Scientist: A phenylalanine stands out on this target's helical face, a large ring with a leucine and a methionine nearby. The target is an Hpt domain-containing protein from Ruthenibacterium, possibly just one domain of it, and the design is a 90-residue minibinder.

Target sequence: MNEPEFFSQLKAVDIDIDTALERFMGNQGLYVRFLLQLPEMLDFEAMRQSLEAQDQEAFYHQIHTLKGTAANLGVSAVSDCAHAILAELRTGGFRNMKKLQELLKEIETESERVVDTIHYCKGA

Starting binder: SEEIEEEEEEEDKEMSKYLNKNTLILFKAAREDAKDVIKSGKIKTEEDKLEFARQAFLIAFRNADALNPEQKEELAEIMAERVLEIVKRQ

Predicted complex (target, then binder):
Amino acid sequence: MNEPEFFSQLKAVDIDIDTALERFMGNQGLYVRFLLQLPEMLDFEAMRQSLEAQDQEAFYHQIHTLKGTAANLGVSAVSDCAHAILAELRTGGFRNMKKLQELLKEIETESERVVDTIHYCKGA
Amino acid sequence: SEEIEEEEEEEDKEMSKYLNKNTLILFKAAREDAKDVIKSGKIKTEEDKLEFARQAFLIAFRNADALNPEQKEELAEIMAERVLEIVKRQ
């Protein structure tokens, strides 16, 4: 799949391409290569396990890493939810497990939209 | 080539001692991007090729929290020099 067609597919899943390309210094090829790696970089099972175990060190690190990765790639829906999880952990720890679980599920749902698009584009 | 693939596998093993999983993934992607762009002939001078590759690696190391800024700069320069060497052999 060529880059213009790939970028069209990414816009359909609400990725902020223009902001992401500024962070990549205009290197569109590198941006595409990084974005294609995103599915391999996501491990929601590990994140769920850390959350259910209330392992603050592991869960915070996993979400902080996800936030940085998603923000770098322009996946704003994911990075914003990750930010909300980090804020909740800093102020209340695991006291509101329902909120943390809902935010993580939203992250997974939004990530799946992006990952599905990436897989479609790699297959094309 | 098989020789270059083996060298890059050894490089990946060495880098895995310093980079976490996600940064290693991005490092490998940056190496491929730099190789492809430099092979394309779009960049004319050796100085500009080195700077392009260095920049690609710095972007890959952006969120590598285990490295301080000086380490990121030094590693990016070393890796960029290696990319230029590999491209010349291909």

Colleague: That ring is the target's Phe34, and the binder faces it with its second and third helices. All the structures here come from a model, and every effect on binding is predicted from them rather than measured.

Scientist: What does R62A do, in the binder's third helix?

Colleague: It ranks lower than the starting design. Arg62 hydrogen-bonds to the backbone of the target's Arg23 and to its Asn72. Alanine has neither the reach nor the donor groups for that, and it makes no lasting contact, which probably explains the loss. Arg62 stays.

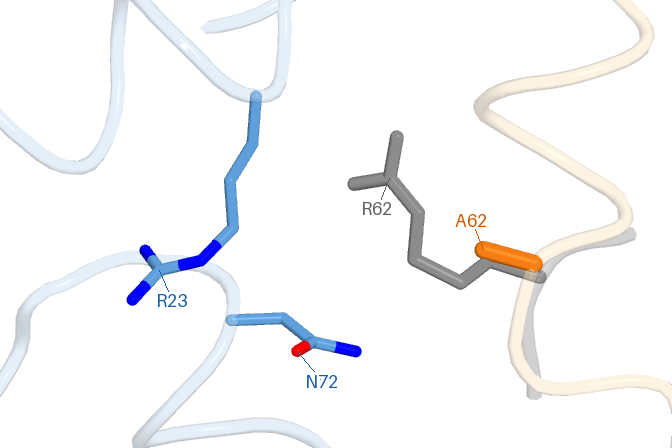
R62A beside the target's Arg23 and Asn72, with the old side chain in gray, the new one in orange and target residues in blue. The close-ups each come from a single predicted structure, whose polar contacts are dashed; the text counts only contacts that most of the models share.

Scientist: And N22D+D65H, one mutation in the second helix and one in a loop?

Colleague: That is a large predicted loss. Asn22 rests against the target's Met41, while Asp65 only grazes the target's His64. With both changed, the model cannot place the binder reliably. A negative charge beside methionine could be costly, but the pair doesn't reveal which mutation is responsible. Neither is kept.

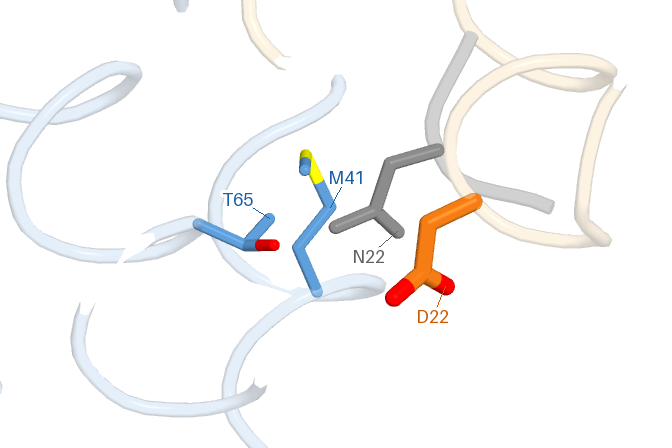
N22D with the target's Met41 and Thr65.

Scientist: How does N63D fare, in the loop after the third helix?

Colleague: Predicted affinity falls. Asn63 lightly brushes the target's Gly68, Thr69 and Asn72, and aspartate forms a hydrogen bond to Asn72, so the contacts alone don't explain the drop. Perhaps stripping water from a charged group costs more than the bond repays. The starting design remains the current lead.

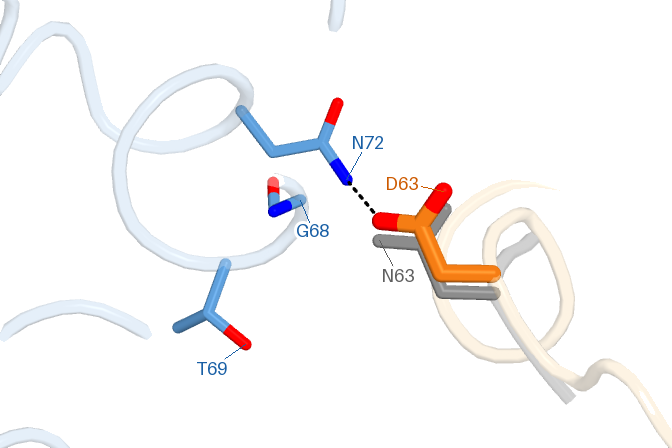
N63D near the target's Gly68, Thr69 and Asn72.

Scientist: What about I25L, in the second helix?

Colleague: By the model, that candidate is far less likely to bind. Ile25 lies against the target's Gln37, Glu40 and Met41, and with leucine no dependable binding arrangement emerges. The two side chains are the same size but branch at different carbons, so I infer that shape matters here as well as hydrophobicity. Isoleucine stays.

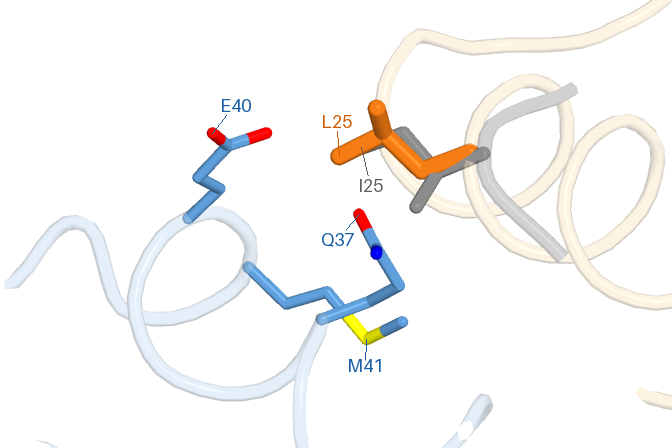
I25L with the target's Gln37, Glu40 and Met41.

Scientist: What happens with Q55Y, in the third helix?

Colleague: It ranks much lower. Gln55 has only a glancing contact with Met25, in a loop of the target, yet with tyrosine the binder's placement becomes uncertain. A rigid ring may not fit where a flexible glutamine does, though there is no reliable structure to confirm that. The mutation is dropped.

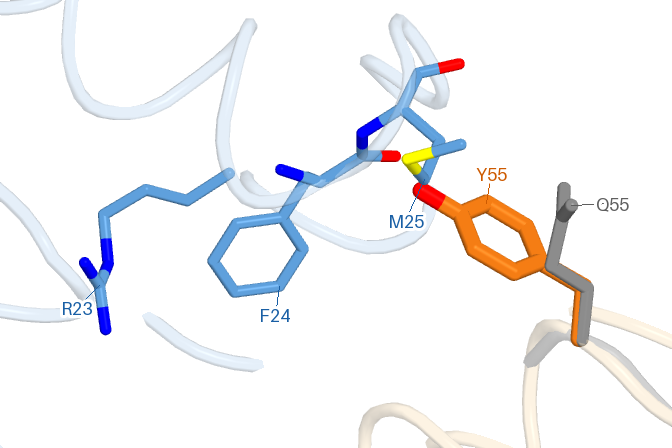
Q55Y laid onto the earlier design's pose, with the target's Arg23, Phe24 and Met25.

Scientist: And M79Q+E81Y, both in the fourth helix?

Colleague: The pair is a predicted gain and becomes the current lead. Neither position holds a contact with the target, before or after, so the interface offers no explanation. An indirect effect through the binder's own fold is possible, and neither mutation can be credited alone. Both are carried forward.

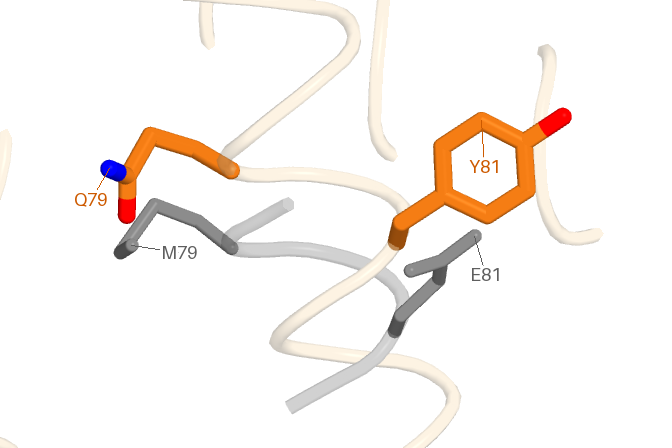
M79Q+E81Y, with no target residue close enough to be drawn.

Scientist: How does N22L compare with that new lead?

Colleague: It is predicted to be severely damaging. In the current lead, Asn22 both touches the target's Met41 and hydrogen-bonds to its backbone. Leucine keeps the touch but cannot make the bond, and the binder's Arg62 also loses its bond to the target's Asn72. The position seems to need a small polar amide, even beside a hydrophobic neighbor. Asn22 stays.

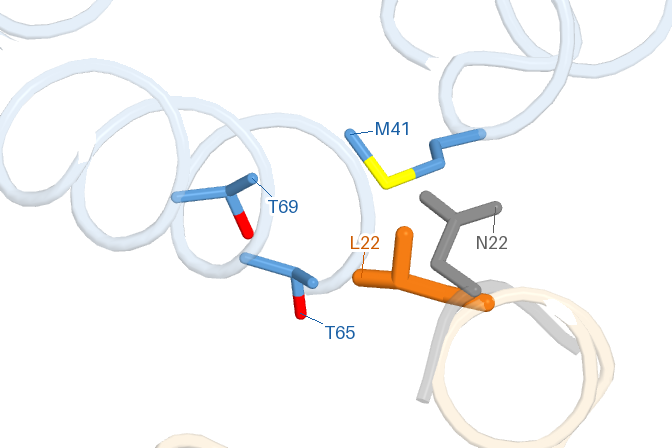
N22L with the target's Met41, Thr65 and Thr69.

Scientist: What about I59L, in the third helix?

Colleague: This candidate ranks below the current lead. Ile59 nestles among the target's Phe24, Leu30 and Phe34, whereas leucine reaches only Phe24 and Leu30. The binder's Ala29 picks up the target's Arg33 and its Ala30 picks up Phe34, but Arg62 ends up close to the like-charged Arg23 of the target. The missing ring contact and that repulsion plausibly outweigh the additions, so isoleucine is retained.

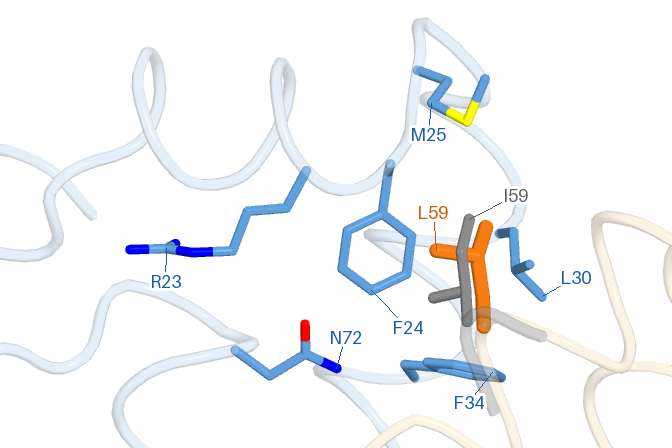
I59L with the target's Arg23, Phe24, Met25, Leu30, Phe34 and Asn72.

Scientist: What does I25Y give?

Colleague: Predicted affinity falls steeply. Isoleucine's fit against the target's Gln37, Glu40 and Met41 gives way to a complex the model cannot settle on. Tyrosine may simply be too bulky. Taken with the leucine result, it suggests a closely fitted spot that suits a compact side chain branched near the backbone. The current lead is unchanged.

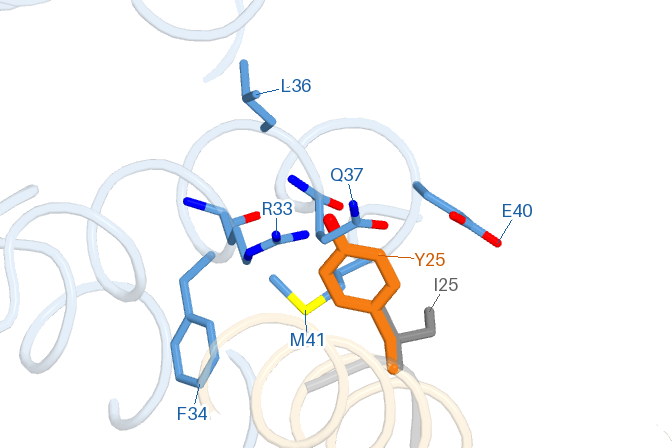
I25Y laid onto the earlier design's pose, with the target's Arg33, Phe34, Leu36, Gln37, Glu40 and Met41.

Scientist: And D33H, farther along the second helix?

Colleague: It ranks higher and takes over as the current lead. Asp33 touches the target's Leu30 and hydrogen-bonds to that residue's backbone and to Asn27. Histidine gives up the Asn27 bond, keeps the backbone bond, and lies against the target's Gly29, Leu30 and Arg33. Elsewhere, the binder's Leu26 and Ala29 gain contact with the target's Gln37, and its Ala30 with Phe34. A flat, largely uncharged ring probably covers this surface better than a carboxylate and lets the helix sit more snugly.

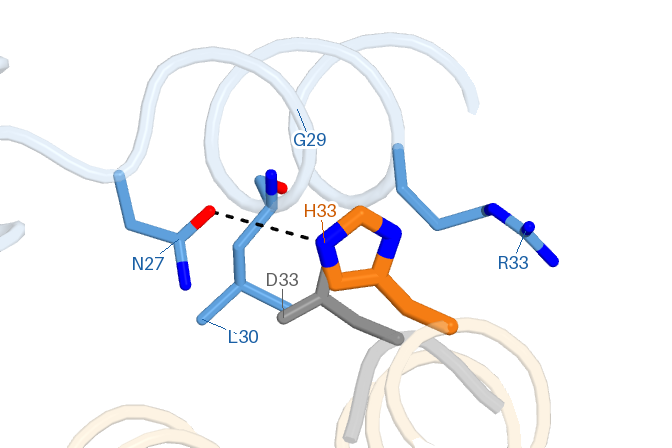
D33H with the target's Asn27, Gly29, Leu30 and Arg33.

Scientist: How does A60P do, in the third helix?

Colleague: The model makes it much less likely to bind. Proline touches the target's Phe34 just as alanine does, and the binder's Ala29 gains the target's Arg33. However, Ala56 loses the target's Leu30, and Arg62 loses its bond to Asn72. Proline lacks the backbone hydrogen that a helix relies on, so it may distort this stretch and displace its neighbors. Ala60 stays.

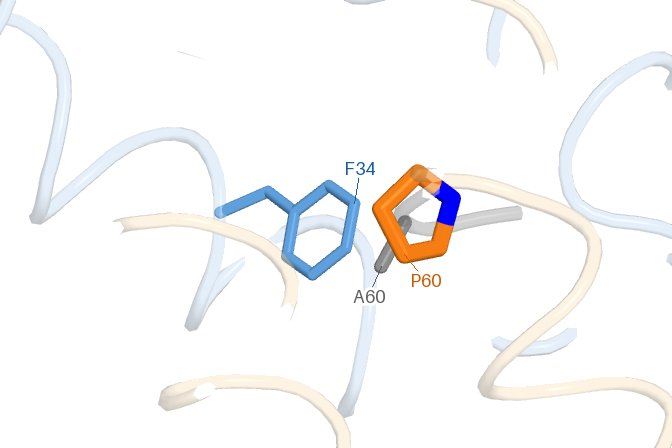
A60P beside the target's Phe34.

Scientist: What about N22M+E32Y, both in the second helix?

Colleague: Together they bring a large predicted loss. Asn22 sits against the target's Met41 and Thr65, while methionine meets Met41 and Thr69. Position 32 only skims the target's Arg33, as either glutamate or tyrosine. The binder shifts as a whole: Leu26 leaves the target's Gln37, His33 leaves its Arg33, and Asp36 loses its salt bridge to that arginine. The result fits a preference for asparagine at 22, but Tyr32 could share the blame. Neither is kept.

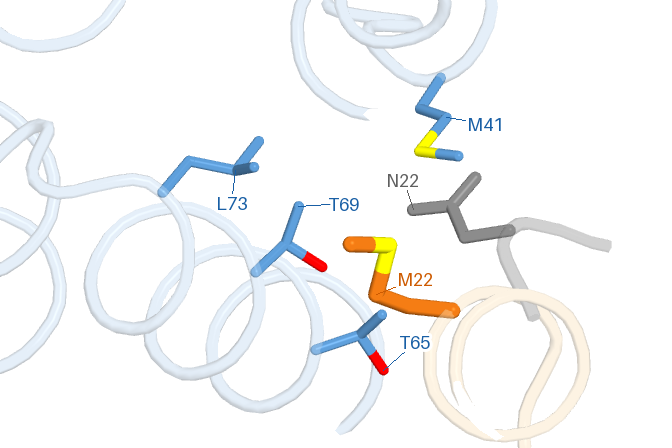
N22M with the target's Met41, Thr65, Thr69 and Leu73.

Scientist: And F57Y, in the third helix?

Colleague: It is predicted to be tolerated, ranking about level with the current lead. Neither ring makes a persistent contact with the target, so the added hydroxyl apparently has nothing to offer the interface. Phe57 stays.

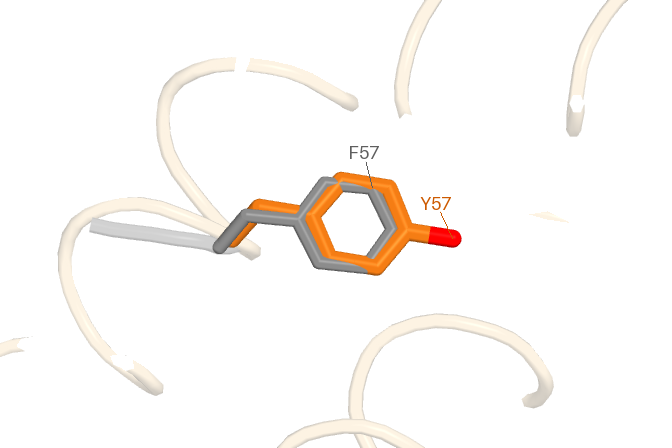
F57Y, with no target residue near enough to be shown.

Scientist: What does F52Y do, earlier in the same helix?

Colleague: That mutation is predicted to be advantageous, and it joins the current lead. Phe52 by now makes only faint contact with Asn27, in a target loop. Tyrosine rests against Asn27 and hydrogen-bonds to it, although the binder's His33 loses its bond to the backbone of the target's Leu30. The hydroxyl likely helps because it has a polar partner within reach, and it gives Asn27 a bond in place of the one that left with Asp33.

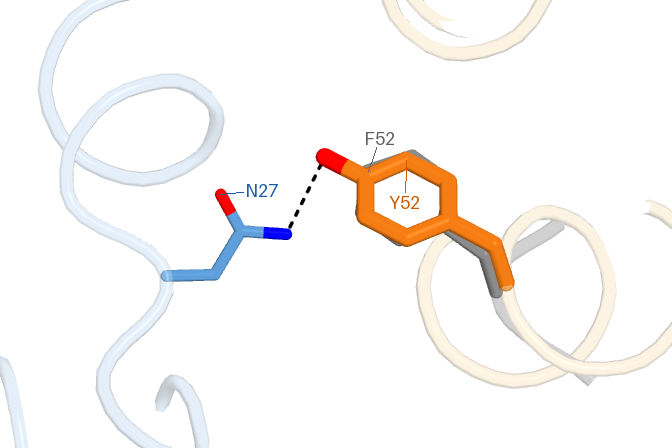
F52Y beside the target's Asn27.

Scientist: How about I25A+L26F, side by side in the second helix?

Colleague: Predicted affinity falls. Alanine at 25 loses the target's Glu40 and only just reaches Gln37 and Met41. Phenylalanine at 26 keeps leucine's contacts with the target's Phe34, Gln37 and Met41 and adds Thr69 and Leu73, while the binder's Asn63 slips off the target's Gly68. The space left by isoleucine may cost more than the ring gains, but the two effects aren't separated. Both mutations are dropped.

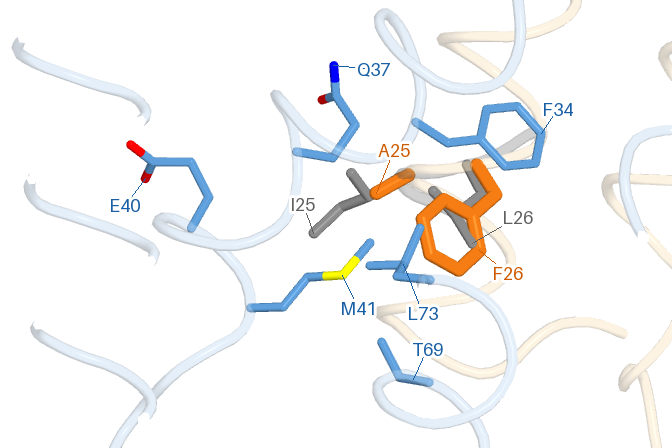
I25A+L26F with the target's Phe34, Gln37, Glu40, Met41, Thr69 and Leu73.

Scientist: And L26W?

Colleague: The ranking is essentially unchanged. Tryptophan keeps leucine's contacts with the target's Phe34, Gln37 and Met41, extends to Thr69, Asn72 and Leu73, and hydrogen-bonds to the backbone of Phe34. There seems to be room for a large ring, but the contacts don't explain why it brings no predicted gain. Leu26 stays.

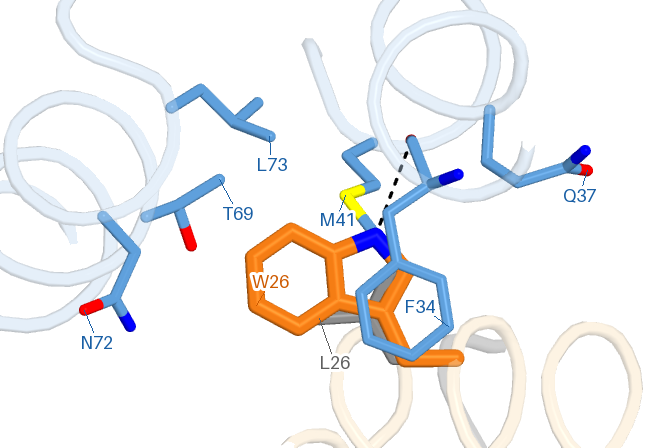
L26W with the target's Phe34, Gln37, Met41, Thr69, Asn72 and Leu73.

Scientist: Which design comes out best overall?

Colleague: The one carrying D33H+F52Y+M79Q+E81Y. It ranks far higher than the start, and the model is confident in its interface.

Final binder: SEEIEEEEEEEDKEMSKYLNKNTLILFKAAREHAKDVIKSGKIKTEEDKLEYARQAFLIAFRNADALNPEQKEELAEIQAYRVLEIVKRQ

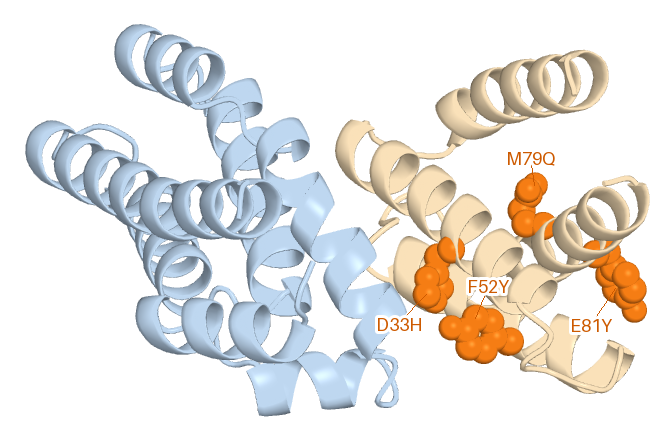
The whole final complex, with the target in pale blue, the binder in pale orange and the side chains that differ from the start as orange spheres.

Scientist: So what does this target want from a binder?

Colleague: The predictions favor a closely fitted hydrophobic center. The binder's Leu26, Ala29, Ala30, Ile59 and Ala60 surround the target's Phe34, with Ala56 against its Leu30 and Ile25 against its Gln37, Glu40 and Met41. Isoleucine is preferred at 25 and 59, while 26 accepts tryptophan without benefit.

Around that center they favor well-placed polar groups. The binder's Asn22 sits by the target's Met41 and, in the final design, bonds to Thr69. His33 covers the target's Gly29, Leu30 and Arg33, and Asp36 forms a salt bridge with that arginine. Tyr52 bonds to the target's Asn27, while Arg62 and Asn63 bond to the backbones of its Arg23 and Gly68, respectively.

They disfavor a hydrophobic replacement at binder position 22, leucine at 25 or 59, tyrosine at 25 or 55, proline at 60, alanine at 62 and aspartate at 63.